# Varying a minibinder against YlqD, one design at a time

The binder covered a stretch of helix on YlqD, a protein from Bacillaceae, along with the loop and strand that follow it. This surface is charged at one end, largely hydrophobic through the middle, and polar again at the strand.

Target sequence: MQILHTVTVKQILTEKTKQASEKKISQELLQLEKESEQLKFEEKKLLKGNHSASAVKQHISKELAQREEKKKTLEFQLAQLHILPLGSELKSQELTGIVDINIGDVWDEQLLHKTILLKDGKVVDIR

Starting minibinder, 63 residues: NLDEPISDEQIAEYVLAFQDLFDAGKVSSATVRKKMREFTAAVRKGAPASTHHEFMRELRKFA

This is the structural model for those sequences.
């Protein structure tokens, strides 16, 4: 019988992955700032047209809030990269996997949860 | 030993615990930046492990 289980992916912080992640995060933050400025301009344009002011503000506020949440996450990730020692294991994503359940299996945390450890793009450990 | 500088394990402990609070929405990004700067400064000055205990105590107030 197959069931779903949680798989946590962690990445070892190397000098290479630190520099690559810092560049990627900085580019994403810049893009989110551009999108937020475009939304503010779009709001002003729509409010001058024949659109409901309440509907425009609600729509734009929702779009801005989504991008602000993404910025919060990226800012925290960048702060982590600046202080964590090289060799630290950072959580990079969570996946859902499939595991086989057989009669006689031990029902424990190792059955229901696995961790994949990456180093410079290679799987180096599975826990 | 509380007299030794904050260790790499203690750095990871603080940062990862703060990540959990941030992911749960219990701290703002402004608070994260402020506290991370304070902790970073303490680590760079060679602050003792007793200081890490103070940082962890303050962090638990957000839980």
């Amino acid at each position: 019988m197959q069931i779903l289980h949680t798989v946590t992916v962690k990445q070892i912080l190397t000098e290479k992955t630190k520099q690559a992640s810092e560049k990627k995060i900085s580019q994403e933050l810049l893009q989110l700032e551009k999108e937020s400025e475009q939304l503010k301009f779009e709001e002003k344009k729509l409010l001058k047209g024949n659109h409901s002011a309440s509907a425009v503000k609600q729509h734009i506020s929702k779009e801005l809030a989504q991008r602000e949440e993404k910025k919060k996450t990226l800012e925290f990730q960048l702060a982590q990269l600046h202080i964590l020692p090289l060799g630290s294991e950072l959580k990079s994503q969570e996946l859902t996997g499939i595991v086989d359940i057989n009669i006689g299996d031990v029902w424990d945390e190792q059955l229901l949860h696995k961790t994949i450890l990456l180093k410079d793009g290679k799987v180096v450990d599975i826990r | 030993n509380l007299d030794e500088p904050i260790s790499d394990e203690q750095i990871a402990e603080y940062v990862l615990a703060f990540q959990d609070l941030f992911d749960a929405g219990k701290v703002s990004s402004a608070t994260v930046r402020k506290k991370m700067r304070e902790f970073t400064a303490a680590v760079r000055k060679g602050a003792p492990a007793s200081t890490h205990h103070e940082f962890m105590r303050e962090l638990r107030k957000f839980a």

At the start, the binder's first helix reached from target K72 to P85 in the loop, while its second helix lay along target K72 to I83. Structures and outcomes alike were computed rather than measured, with each verdict reflecting how a structure predictor rated the interface.

Each design was made from, and compared with, the best one so far, called the working design. All mutations were in the binder.

## 1. F22Q

F22, on the first helix, rested against target K72, T73 and F76. Replacing it with glutamine left the ranking about the same, and the starting design stayed. Q22 only grazed F76, while binder R33 gained contact with that ring and binder Q19 lost it. An aromatic side chain seemed dispensable here.

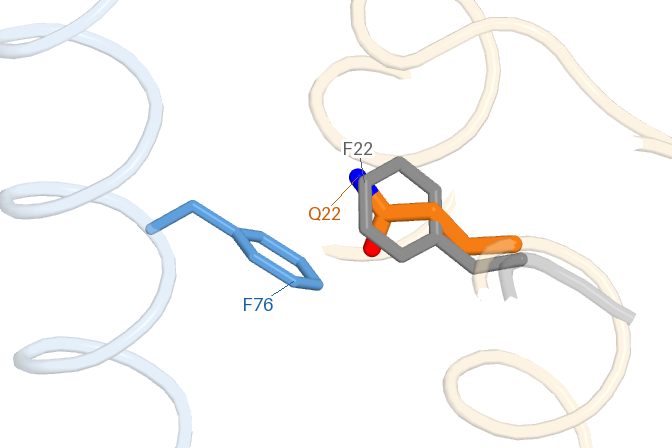
F22Q beside target F76, with the old side chain in gray (overlaid on the new pose), the new one in orange and the target in blue. In every panel, a dashed line is a polar contact in that particular model; the description keeps to bonds found in a majority of the models.

## 2. D8L

D8, early in the first helix, touched target P85. Leucine ranked worse and was dropped. The binder could not be placed reliably, so no contacts explain the result.

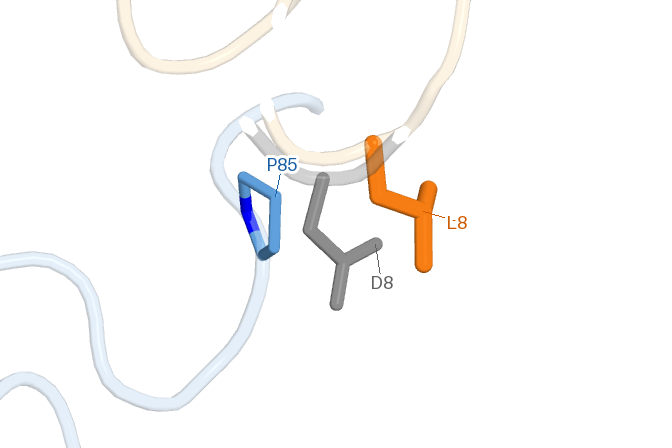
D8L near target P85.

## 3. F39Y

On the second helix, F39 lay against target I83. Tyrosine made little difference to the score and was not kept. It met the same residue, suggesting that the added hydroxyl offered nothing to this hydrophobic contact.

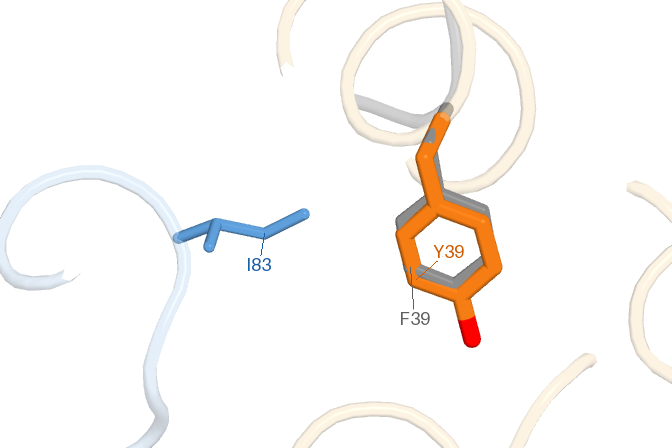
F39Y beside target I83.

## 4. A12R

A12, on the first helix, only brushed target L84. Arginine was predicted to boost binding and entered the working design. R12 lay along target P85 and S88, hydrogen bonding to S88 and to the backbone of L86. Its length and polar tip probably let it engage a loop that alanine could hardly reach.

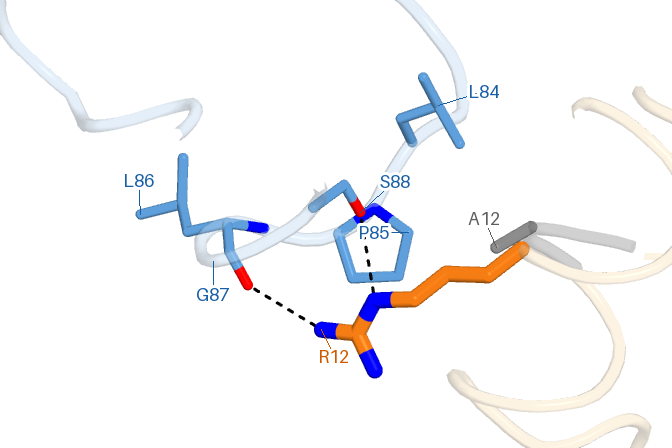
A12R with target L84, P85, L86, G87 and S88.

## 5. R12I

Isoleucine replaced R12, which touched target P85 and hydrogen bonded to L86 and S88. This design was inferior by the score, so arginine stayed. An isoleucine side chain cannot form those bonds, but with no dependable model of the complex, the cause remained uncertain.

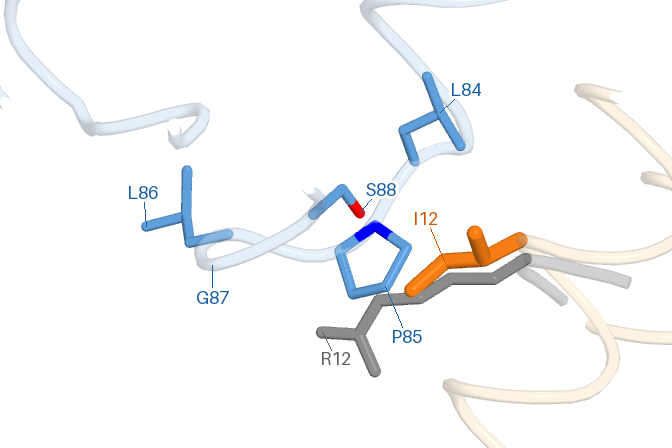
R12I near target residues L84 to S88.

## 6. D8K

Lysine reversed the charge of D8, the neighbor of target P85. The mutation was predicted to diminish binding and was set aside. No reliable placement emerged. Since leucine also fared worse, aspartate itself may matter, perhaps because negative charge stabilizes the beginning of a helix.

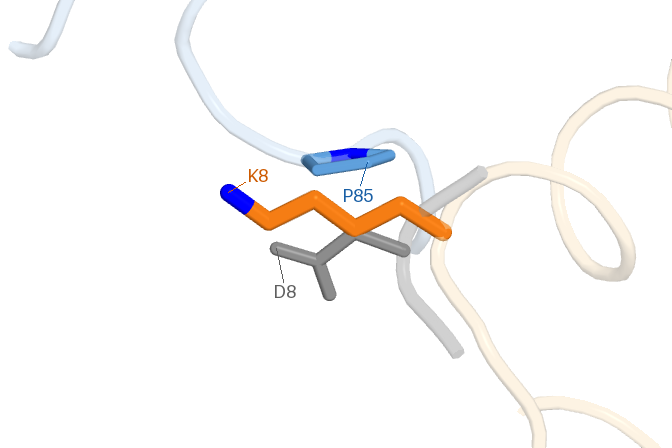
D8K near target P85.

## 7. R33L

R33, on the second helix, formed a salt bridge with target E75. With leucine there, the design ranked far better and became the working design. L33 nestled against target K72, E75 and F76. Binder R37 took over the salt bridge, and binder S29 gained a hydrogen bond to target E69. Leucine probably suited the nonpolar patch formed by the ring and the carbon stems of the two charged residues.

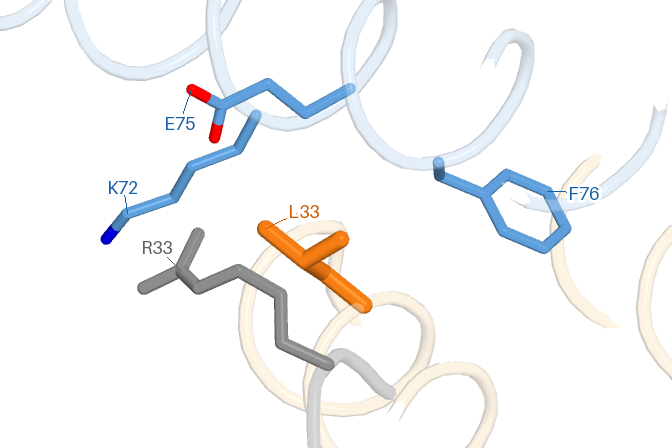
R33L among target K72, E75 and F76.

## 8. S29P

S29, at the head of the second helix, hydrogen bonded to target E69 and touched K72. Proline scored about level, and serine was retained. P29 contacted both residues without the hydrogen bond, and a salt bridge between binder D20 and target K91 disappeared. Helices often accept proline in their first turn, which may explain the tolerance.

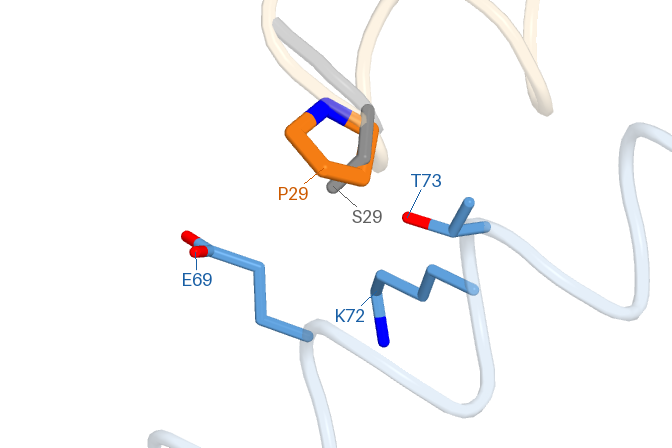
S29P with target E69, K72 and T73.

## 9. L33R+R37Q

L33 sat against target K72, E75 and F76, while R37 paired with E75. Mutating both gave a far inferior score, and neither change was kept. R33 scarcely reached E75, Q37 had no stable contact, and the links from binder D20 to target K91 and binder S29 to target E69 were lost. Design 7 suggests that removing leucine was costly, but R37Q was never tested alone.

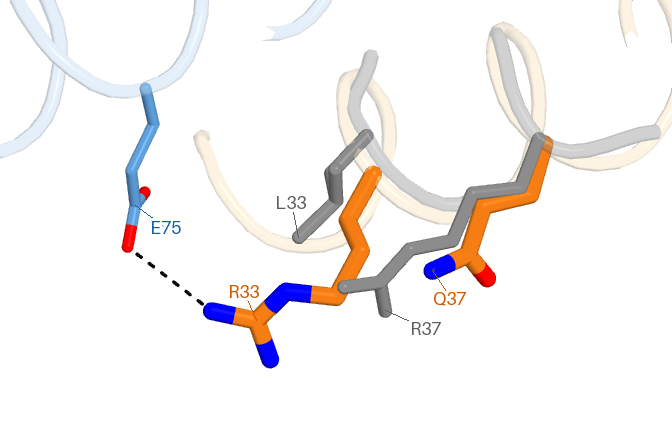
L33R+R37Q near target E75, with the old binder overlaid on the new pose.

## 10. F18L+V32A

F18, on the first helix, had touched target F76 at the start but no longer did so steadily. V32 met that ring from the second helix. The double mutant was superior by the score and was carried forward. Both L18 and A32 contacted F76. Smaller side chains may have let the ring settle between the helices, though neither mutation can be credited separately.

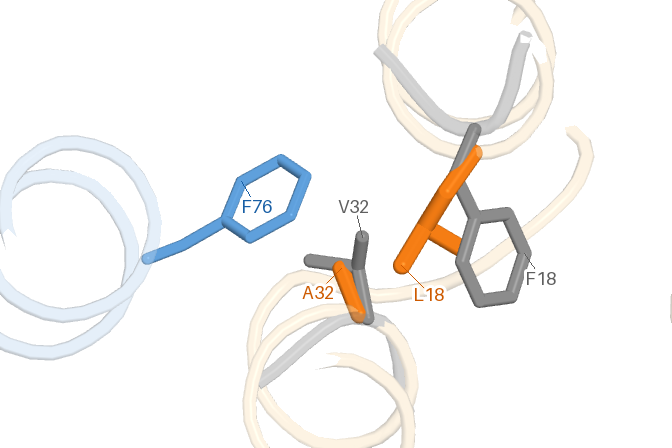
F18L+V32A around target F76.

## 11. R12I

In the updated working design, R12 still touched target P85 and hydrogen bonded to L86 and S88. This time isoleucine ranked about the same, and arginine remained. I12 contacted P85 and S88 without hydrogen bonds, and binder I11 lost touch with P85. The contrast with design 5 suggests that the intervening mutations around target F76 had made the loop bonds less important.

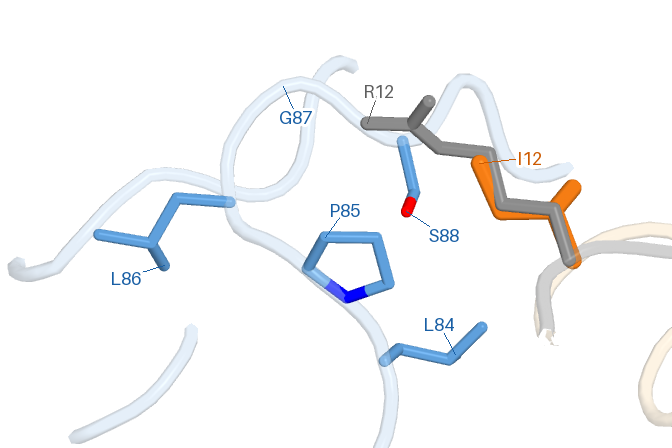
R12I alongside target L84, P85, L86, G87 and S88.

## 12. L33P

Proline took the place of L33, which bordered target K72, E75 and F76. Predicted binding diminished, so leucine stayed. P33 reached only F76. Binder S29 lost target K72, and binder M36 lost target Q80, although binder Q19 now leaned on Q80. Proline likely covered less of the patch and may also have strained the helix.

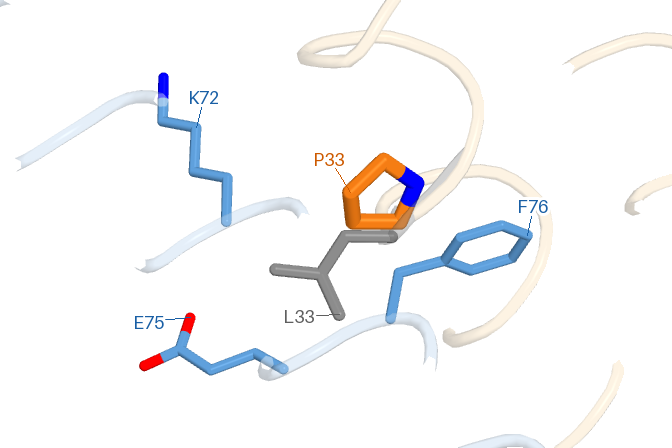
L33P with target K72, E75 and F76.

## 13. V15M+S29M

V15, on the first helix, touched target Q80 and L84, while S29 engaged target E69 and K72. The pair of methionines ranked worse and was discarded. M15 met target I83 and L84, and M29 spread over K72, T73 and F76 without the E69 bond. Binder D23 gained a salt bridge to target K91, but binder F22 lost T73 and F76, and binder M36 lost I83. Either longer side chain may have displaced a neighbor.

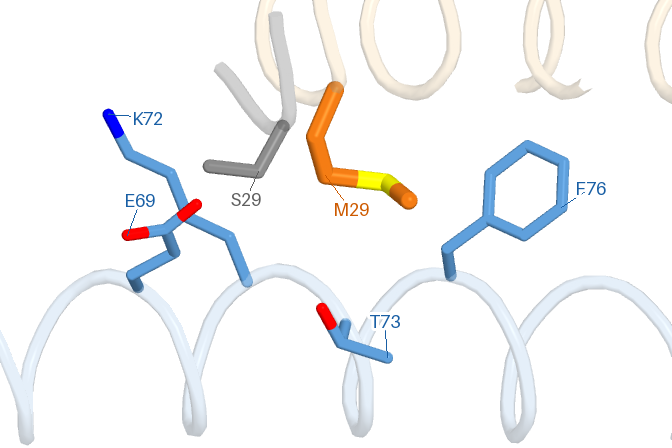
S29M with target E69, K72, T73 and F76.

## 14. A30L+F39I

Along the second helix, A30 touched target K72 and F39 touched target I83. Predicted binding was essentially unchanged, and the working design stood. Each new residue kept the same partner, while binder I11, L33 and M36 lost contact with target P85, K72 and I83, respectively. Both positions seemed tolerant, although opposing effects could have cancelled.

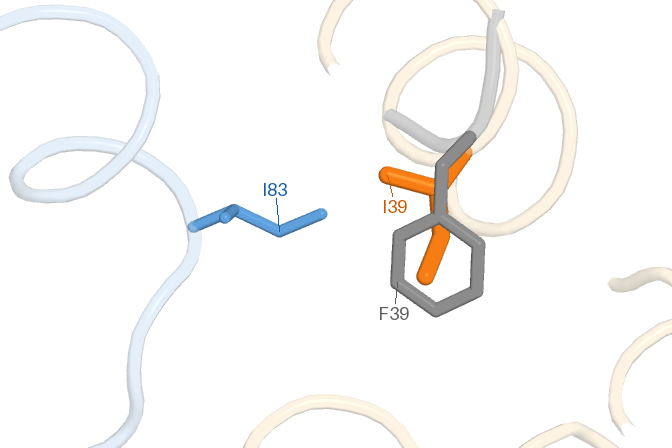
F39I beside target I83.

## 15. V15M+D20E

V15 lay against target Q80 and L84, whereas D20, on the same helix, had no consistent partner. The combination proved inferior by the score and was not adopted. M15 added target I83, and E20 remained unengaged. Binder M36 again lost I83, and binder L33 lost target K72. The echo of design 13 points to crowding by M15, though that mutation was never isolated.

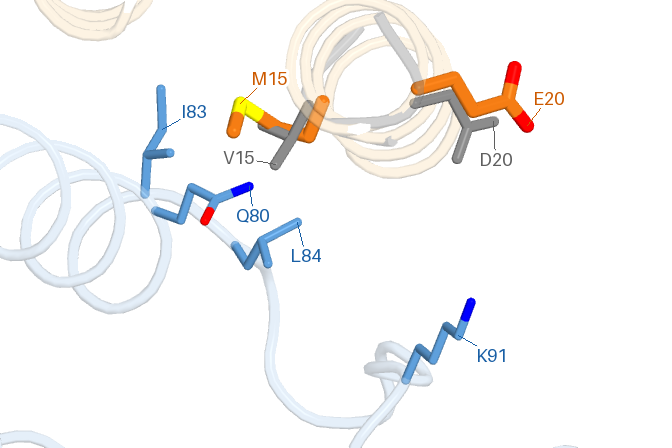
V15M+D20E with target Q80, I83, L84 and K91.

## 16. Q19M+S29Y

Q19, on the first helix, hydrogen bonded to target Q80, while S29 bonded to target E69 and touched K72. This design ranked far worse and was dropped. M19 rested on target F76 and Q80, and Y29 on K72 and E75, with a hydrogen bond to E75. Binder L33 lost K72 and E75, and binder M36 lost target A79. Tyrosine may have intruded on leucine's patch, and losing the Q80 bond may have contributed too.

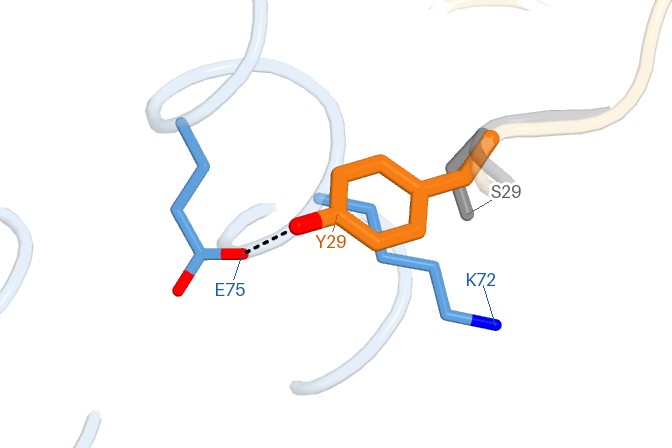
S29Y near target K72 and E75, with the old binder overlaid on the new pose.

## 17. V43I

V43, late in the second helix, contacted target I83. Isoleucine left the score much as it was, so valine stayed. I43 met the same residue, and its extra carbon apparently added little.

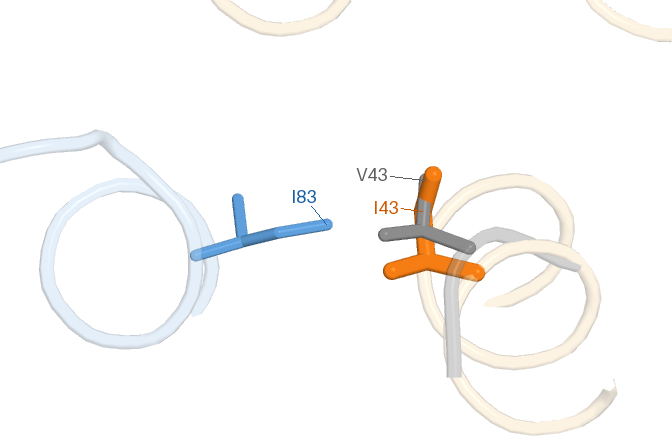
V43I beside target I83.

## 18. R12I+R60A

R12 engaged target P85, L86 and S88, while R60, on the third helix, made no lasting contact with the target. The result ranked roughly even with the working design and did not replace it. As in design 11, I12 touched P85 and S88, and binder I11 lost P85. A60 found no steady partner either, consistent with a position that matters little to the interface.

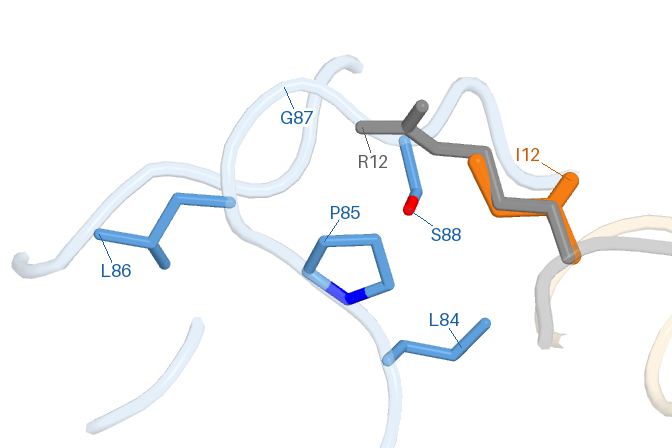
R12I near target residues L84 to S88.

## The best design

The best design carried A12R+F18L+V32A+R33L. It ranked far better than the start, and its interface was predicted with confidence.

Final sequence: NLDEPISDEQIREYVLALQDLFDAGKVSSATALKKMREFTAAVRKGAPASTHHEFMRELRKFA

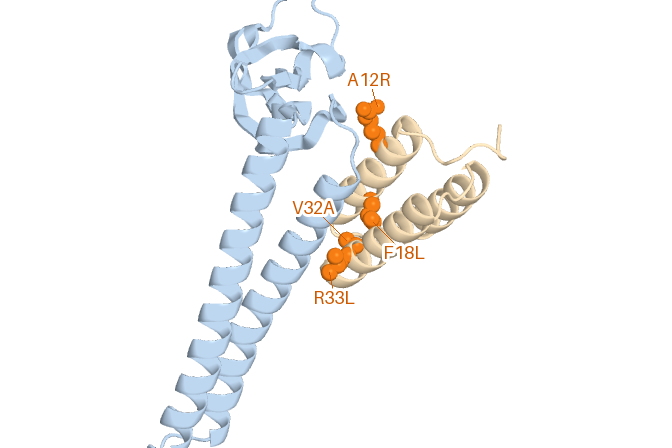
The final complex, with the target in pale blue, the binder in pale orange and side chains that differ from the start as orange spheres.

## What this target wants from a binder

The predictions favor compact hydrophobic side chains around target F76. Leucine at binder position 33 had the clearest support, and L18 with A32 helped as a pair. Farther along, binder I11, V15, M36, F39, T40 and V43 covered the patch around target I83 and L84, where similar residues at 39 and 43 brought no gain.

At the edges, the predictions favor polar binder residues: aspartate at 8, and arginine at 12 to reach target L86 and S88, although isoleucine served about as well once the F76 region had changed. The best design also kept hydrogen bonds from binder Q19 to target Q80 and binder S29 to target E69, though proline at 29 was tolerated.

The modelled results argue against arginine or proline at binder position 33, and leucine or lysine at 8. More tentatively, since these were tested only in pairs, they discourage methionine at 15 or 19, glutamine at 37, and bulky residues at 29, where new contacts came with losses for neighboring side chains.